Fitting a nanobody to a DUF1330 protein

We start with a nanobody of 121 residues that has no convincing resting place on its target, a DUF1330 domain-containing protein from Alphaproteobacteria. Every structure and binding effect here is a computed prediction, and nothing has been measured.

The target sequence: MTALQPSPDQIAAFLKADMDEPVCMVNLLKFRAEAAYDAGTPEAAEGLTGQAAYARYGAGVSKVFKKIGAKPVYFAPVQRFMIGTGDWDAVALAWYPSRRVFLEMPQRDDYRAIHYHRDAGLLHQDLIETTPGAI

The starting nanobody: QVQLVESGGGLVQAGGSLRLSCAASGRLFGLIAMGWFRQAPGKEREFVAVVWAADGSTDYAHSVKGRFTISRDNAKNTVYLQMNSLKPEDTAVYYCAVLGYFGKSLLLLYWGQGTQVTVSS

Here is the predicted structure of the unmutated complex.
Amino acid sequence: MTALQPSPDQIAAFLKADMDEPVCMVNLLKFRAEAAYDAGTPEAAEGLTGQAAYARYGAGVSKVFKKIGAKPVYFAPVQRFMIGTGDWDAVALAWYPSRRVFLEMPQRDDYRAIHYHRDAGLLHQDLIETTPGAI
Amino acid sequence: QVQLVESGGGLVQAGGSLRLSCAASGRLFGLIAMGWFRQAPGKEREFVAVVWAADGSTDYAHSVKGRFTISRDNAKNTVYLQMNSLKPEDTAVYYCAVLGYFGKSLLLLYWGQGTQVTVSS
């Protein structure tokens, strides 16, 4: 099953949790082979890969992270599954000081301005909430 | 942008009732949910109640179940919170919240400015 956005049940469970507790979000990312920018965007004629488009989103969201106190924790390409199976291109971990900050990030004008790079680059993802660990 | 206007807060004696309203205005496509949170002095903001747009179903925090009722007027994009059998521990600022989609997958959560509810013993 592939997805780009949470289900109603997933949102409900998240909203019932303590909005002021920090979270670390684990992203399992599958990129488009070719970026899918809408016609009329500057990037539509650039011939970018999905990964390159997502990297532009990553650069933009890094600036937003500094303003809201969120932190990139880890980003790496998937090499192989040592146990289990899957079809993912990269793993990204991002720490947020609270669930509230995570939910409010998309309301920001500076985030909305760069979100289209994610839509262009990302084929689908799993987004997994975790409690921040000792690492 | 979506604007949320809350009303109905105030001072009430324990055992009393209040009804909160929250009207949403502006462009909101793909409405997912409308709900209420609260924050008591010195405490963290907590979930109170939600009504889901797709089927009208509701969920409540355990502490308010059976005493509070959330409802929605779909035509007016207005959510209500009927608060009965109020207790001093219900004293808080109550925030309206609206969750919806804009564009392909941009999930937005909007908050109201809050309305004070004070329950005296």

Residues are numbered sequentially along each chain, not by an antibody scheme. Each step alters the best design so far, which we call the parent.

We begin with phenylalanine in place of the binder's Trp52 in CDR2 and, in CDR3, leucine in place of Phe102, arginine in place of Lys104 and methionine in place of Leu108. The old residues have no reliable contacts to describe. The modelled interaction gets much stronger, and this becomes the parent.

A definite pose now appears. Phe52 rests on the target's Pro8 and Ile11, Leu102 lies against its Pro106, Tyr111, Arg112 and His115, and Met108 also meets that proline. Arg104 hydrogen-bonds to the target backbone at Leu122 and Leu123, despite the like charge of target Arg32 nearby. Nonpolar side chains seem to have found surfaces that suit them, though no single change can take the credit.

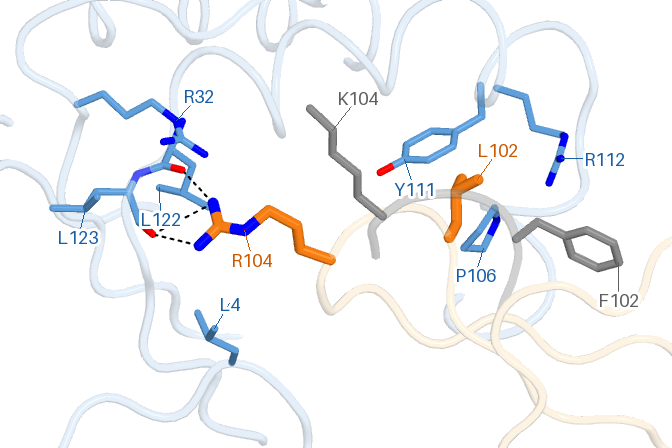
Arginine in place of Lys104 and leucine in place of Phe102, with old side chains gray, new ones orange, and target residues, including Arg32, Tyr111 and Leu122, blue. These views use one predicted model apiece and draw its polar contacts as dashes; only those that persist from model to model count as bonds in the text.

Next come aspartate in place of Phe52, asparagine in place of Asp59, serine in place of Gly103 and phenylalanine in place of Tyr110. In the parent, Phe52 covers target Pro8 and Ile11, Asp59 touches target Ala12 and forms a salt bridge with Lys16, Gly103 grazes target His115 and Asp119, and Tyr110 leans on target Gln107. Computed binding drops sharply, and the pose becomes uncertain. Putting a charge on a nonpolar patch while removing a salt bridge is a plausible cause.

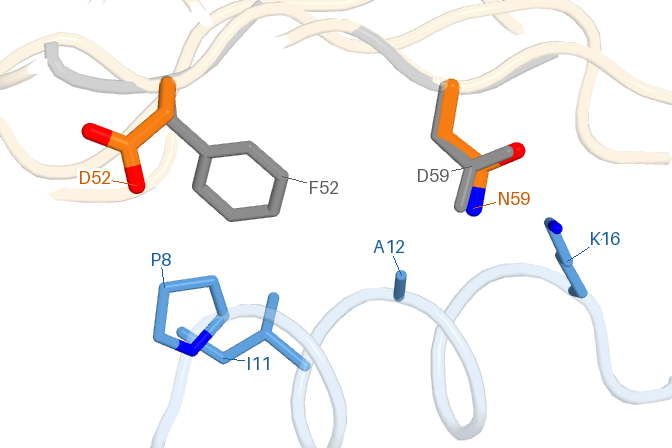
Aspartate in place of Phe52 and asparagine in place of Asp59, with target Pro8, Ile11, Ala12 and Lys16.

Now take tryptophan in place of Phe52, proline in place of Leu102, lysine in place of Arg104 and leucine in place of Met108. These positions hold the contacts we just met, around target Pro8, Pro106 and Leu122. The set is predicted to impair binding severely, leaving no dependable pose. Three changes restore starting residues, which suggests that the earlier choices matter, but proline could also distort the loop.

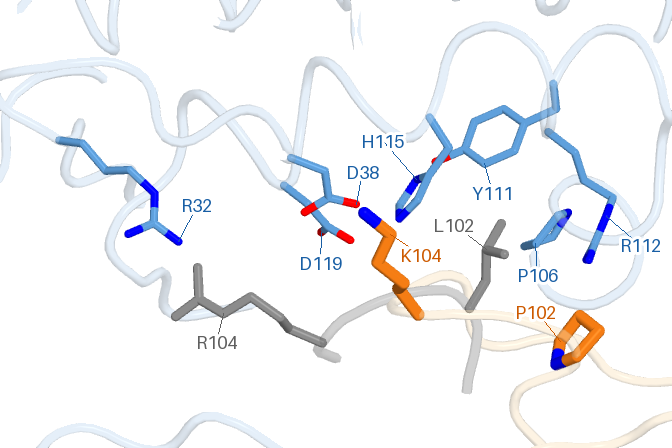
Lysine in place of Arg104 and proline in place of Leu102, with target Arg32, Tyr111, His115 and Asp119.

The next step stays within CDR3: threonine in place of Tyr101, leucine in place of Gly103, and glycine in place of both Leu107 and Leu109. Tyr101 lies against target Gln5 and hydrogen-bonds to it, while Gly103 only skims the surface. Leu107 touches target Pro6, both leucines press on target Leu103, and the backbone of Leu109 hydrogen-bonds to that residue and to target Gln107. The modelled interaction gets far weaker, with no settled placement. The glycines probably strip away hydrophobic contact and loosen the loop.

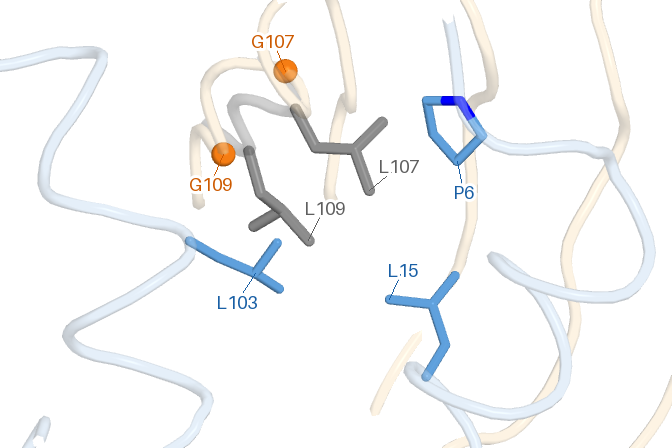
Glycine in place of Leu109 and of Leu107, with target Pro6, Leu15 and Leu103.

Consider arginine in place of Asp59, serine in place of Tyr101, phenylalanine in place of Leu102 and arginine in place of Leu109. The outgoing residues meet the target at Lys16, Gln5, the patch around Tyr111, and Leu103, respectively. Computed binding goes down steeply, and the nanobody has no clear position. In the parent's pose, one arginine would face a positive lysine and the other a hydrophobic surface, so either could be costly.

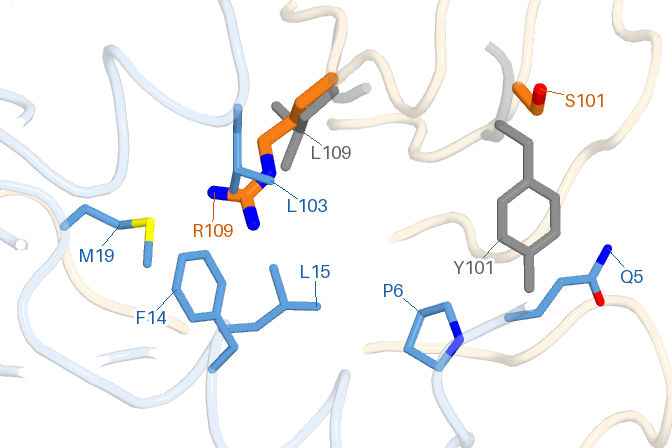
Arginine in place of Leu109 and serine in place of Tyr101, with target Gln5, Pro6, Leu15 and Leu103.

We turn to valine in place of Ile32 in CDR1, together with serine in place of Arg104. The isoleucine touches target Ile11, and the arginine reaches the target backbone at Leu122 and Leu123. This pair is predicted to impair binding greatly, and no reliable pose emerges. Serine is probably too short to make those hydrogen bonds, although the smaller valine may contribute.

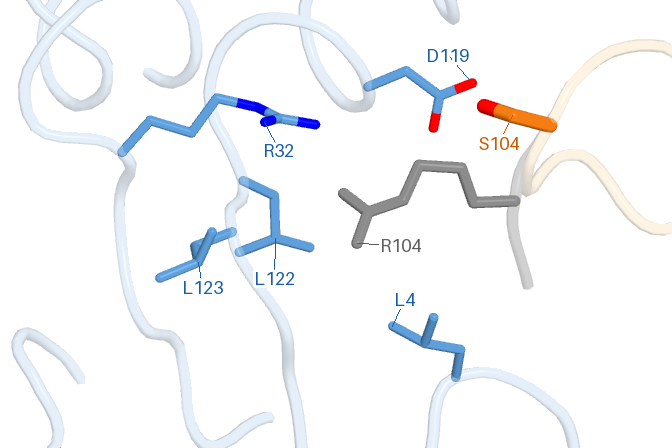
Serine in place of Arg104, with target Arg32, Asp119, Leu122 and Leu123.

Then we have aspartate in place of both Tyr101, which contacts target Gln5, and Leu107, which sits on target Pro6 and Leu103. The modelled interaction gets much weaker and loses its defined geometry. Burying a carboxylate means giving up water, and these neutral neighbours likely offer little in return.

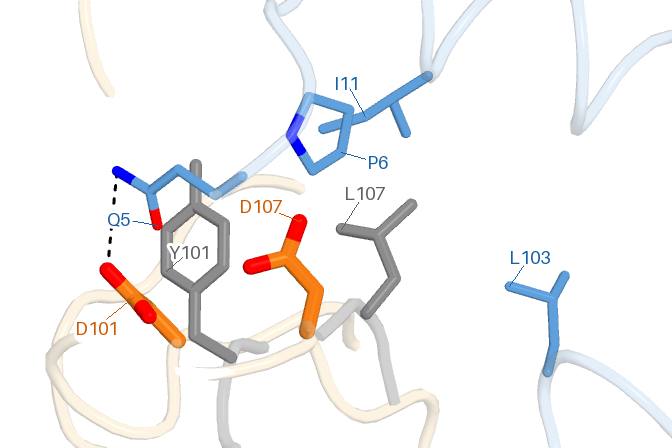
Aspartate in place of Leu107 and of Tyr101, with target Gln5, Pro6, Ile11 and Leu103.

The following step puts glutamate in place of Ala54 and aspartate in place of Leu106. The alanine has no lasting contact, while the leucine lies against target Pro106, Tyr111 and His115. Computed binding goes up, and both changes pass into the new parent.

Asp106 keeps those neighbours, adding a hydrogen bond to target Tyr111 and a salt bridge with target Arg118. Here a carboxylate has partners that can repay the loss of water. Glu54 makes no consistent contact, so the aspartate is the likelier source of the gain, though it is not tested alone.

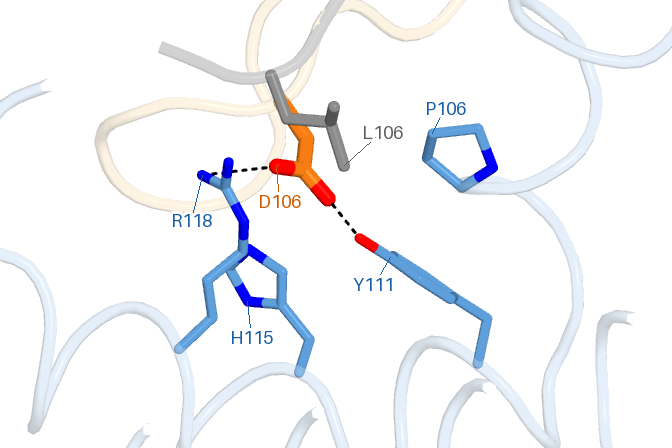
Aspartate in place of Leu106, with target Pro106, Tyr111, His115 and Arg118.

From here we try leucine in place of Phe52, tryptophan in place of Asp59, proline in place of Tyr101 and glutamate in place of Tyr110. On the target, the old residues engage Pro8 and Ile11, Ala12 and Lys16, Gln5 and Pro6, and Gln107, in that order. The prediction is a large fall in binding.

Leu52 reaches target Pro8 but misses Ile11, Trp59 touches target Lys16 without a salt bridge, and Pro101 and Glu110 only brush their glutamines. The binder also loses the Asp106 salt bridge and the backbone bond from Leu109 to target Leu103. Its Ser105 gains hydrogen bonds to target Arg118 and Asp119, apparently too little to offset such widespread loosening.

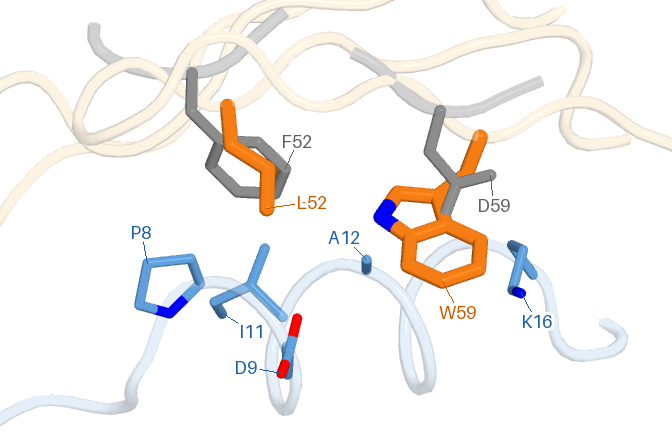
Leucine in place of Phe52 and tryptophan in place of Asp59, with target Pro8, Ile11, Ala12 and Lys16.

Another step brings tryptophan in place of Tyr101, glutamate in place of Arg104, threonine in place of Leu109 and glycine in place of Tyr110. The tyrosines contact target Gln5, Pro6 and Gln107, and the leucine covers target Leu103. Arg104 holds the target backbone at Leu122 and Leu123, while its own backbone bonds to target Asp119. Computed binding goes far down, with no trustworthy pose. Glutamate might seem a good match for target Arg32, but it cannot donate hydrogen bonds as arginine does; the other changes prevent a firm verdict.

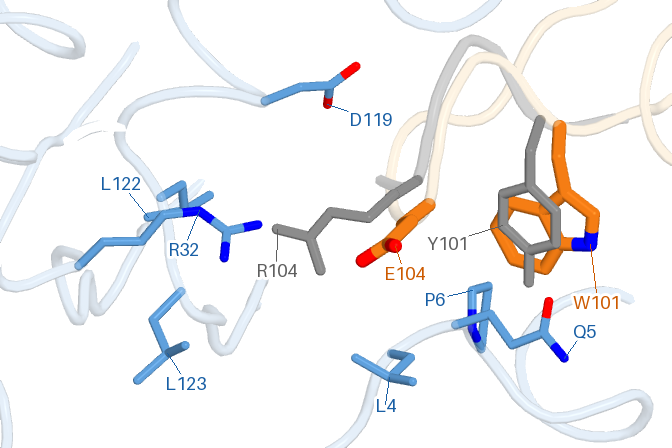
Glutamate in place of Arg104 and tryptophan in place of Tyr101, with target Gln5, Pro6, Arg32 and Asp119.

Now we put serine in place of Phe52, lysine in place of Leu102, tyrosine in place of Gly103 and methionine in place of Arg104. Phe52 sits on target Pro8 and Ile11, and the three CDR3 residues follow the target from Pro106 past His115 to Leu123. The modelled interaction gets dramatically weaker, and the placement is unresolved. Likely costs include the lost aromatic ring, a lysine near target Arg112, and methionine's inability to replace arginine's hydrogen bonds.

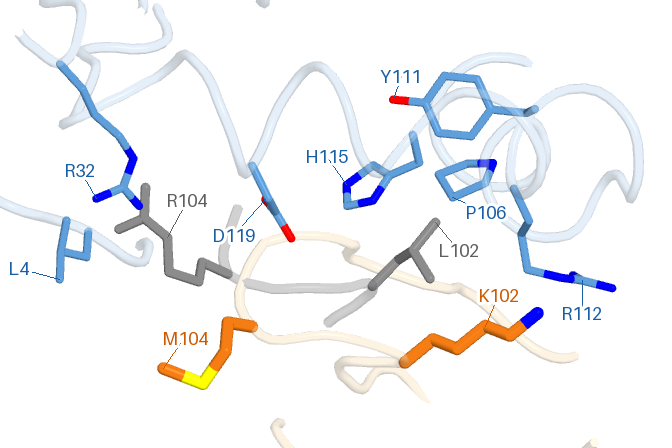
Methionine in place of Arg104 and lysine in place of Leu102, with target Arg32, Tyr111, Arg112 and His115.

A single change follows: lysine in place of Gly100, a CDR3 residue with no persistent target contact. It is predicted to improve binding, and the parent takes it on. The lysine makes no persistent contact either, while Tyr101 loses its hydrogen bond to target Gln5 and Asp106 its contact with target Pro106. The contacts do not explain this gain. Replacing glycine may steady the loop, but that is conjecture.

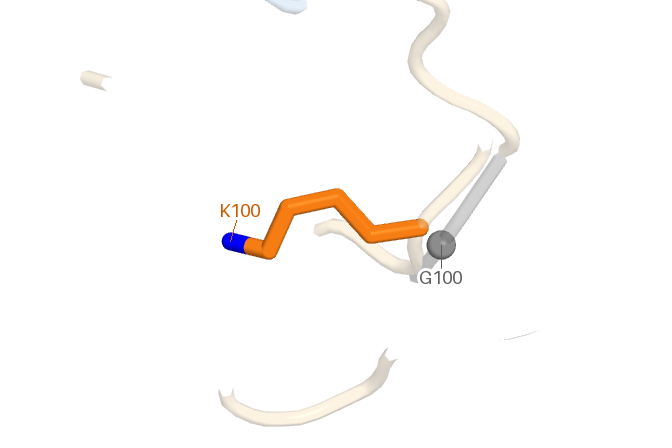
Lysine in place of Gly100, with no target residue near enough to be drawn.

Next are threonine in place of Ile32, which now just grazes target Ile11, and glutamate in place of Leu109, which lies on target Leu103 and makes backbone hydrogen bonds there and to Gln107. Computed binding falls heavily, and no clear pose remains. A charge against the target's leucine is the likelier problem, though the threonine cannot be cleared.

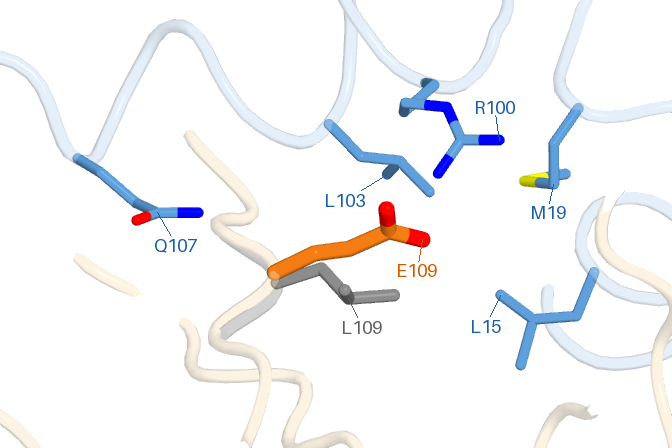
Glutamate in place of Leu109, with target Leu15, Met19, Leu103 and Gln107.

We then look at glutamate in place of Tyr101, whose ring rests on target Gln5 and Pro6. The modelled interaction gets weaker. Glu101 scarcely reaches Gln5, Asp106 loses its salt bridge, and Leu107 leaves target Leu103, although the binder's Arg104 and Ser105 pick up contacts. The tyrosine's particular fit probably helps seat the rest of the loop.

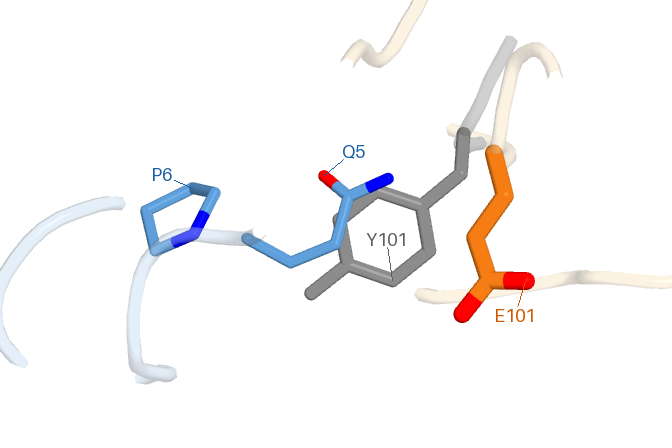
Glutamate in place of Tyr101, with target Gln5 and Pro6.

Take tyrosine in place of Leu109, the residue that meets target Leu103 through both side chain and backbone. This change alone is predicted to impair binding substantially. Tyr109 still touches target Leu103, reaches target Leu15 and keeps the bond to Gln107, and the binder's Tyr101 and Met108 gain contacts. But the backbone bond to target Leu103 disappears, as does that residue's contact with the binder's Leu107. The larger ring seems to push the loop out of position, suggesting that shape matters here as well as hydrophobicity.

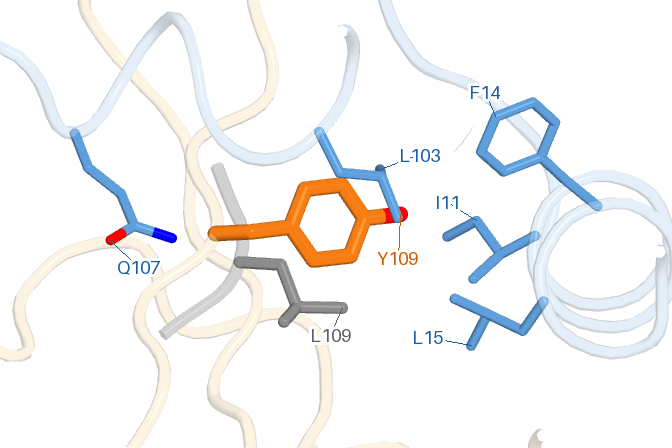
Tyrosine in place of Leu109, with target Leu15, Leu103 and Gln107.

Now consider arginine in place of Gly103, which skims target His115 and Asp119, and serine in place of Tyr110, which leans on target Gln107. Computed binding goes down. Arg103 lies against His115 and forms salt bridges with target Asp38 and Asp119, and Ser105 bonds to target Arg118. However, Ser110 hardly meets Gln107, and the backbone of Arg104 loses its bonds to target Gln5 and Asp119. The new salt bridges apparently cannot make up for a shifted loop, the missing ring, or both.

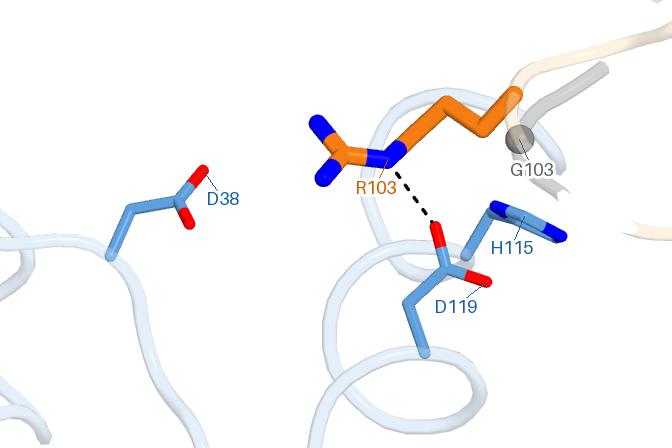
Arginine in place of Gly103, with target Asp38, His115 and Asp119.

The best design overall is the one that gains Lys100, and it also carries Phe52, Glu54, Leu102, Arg104, Asp106 and Met108. Its predicted binding is far stronger than at the start, and its modelled pose is well defined.

Its sequence: QVQLVESGGGLVQAGGSLRLSCAASGRLFGLIAMGWFRQAPGKEREFVAVVFAEDGSTDYAHSVKGRFTISRDNAKNTVYLQMNSLKPEDTAVYYCAVLKYLGRSDLMLYWGQGTQVTVSS

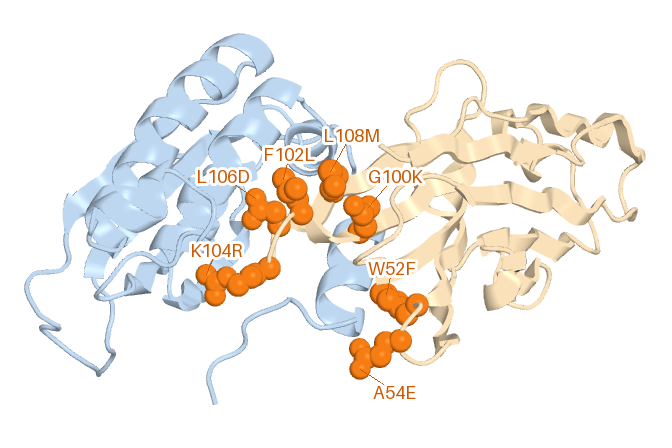
The whole final complex, with the target pale blue, the binder pale orange, and side chains that differ from the start as orange spheres.

So what does this target want? The predictions favor nonpolar cover along its first helix, from Pro8 to Met19, supplied by the binder's Phe52, Leu99 and framework Phe37 and Phe47, with Asp59 pairing with target Lys16. In CDR3 they favor tyrosine at 101 against target Gln5 and Pro6, leucines at 107 and 109 around target Leu103, and leucine at 102 with methionine at 108 over target Pro106. The binder's Tyr110 rests on target Gln107, and its Trp111 hydrogen-bonds to target Glu104.

For polar contacts, the predictions favor arginine at binder position 104, reaching the target backbone at Leu122 and Leu123, and aspartate at 106, facing target Tyr111, His115 and Arg118. Lysine at 100 is favored too, for reasons the contacts leave open. The clearest things to avoid are glutamate at 101 and tyrosine at 109, each tested alone. More tentatively, the predictions argue against charges on the nonpolar patches, against shrinking the side chains that cover them, and against replacing Gly103 or trading the loop's backbone hydrogen bonds for new side-chain contacts.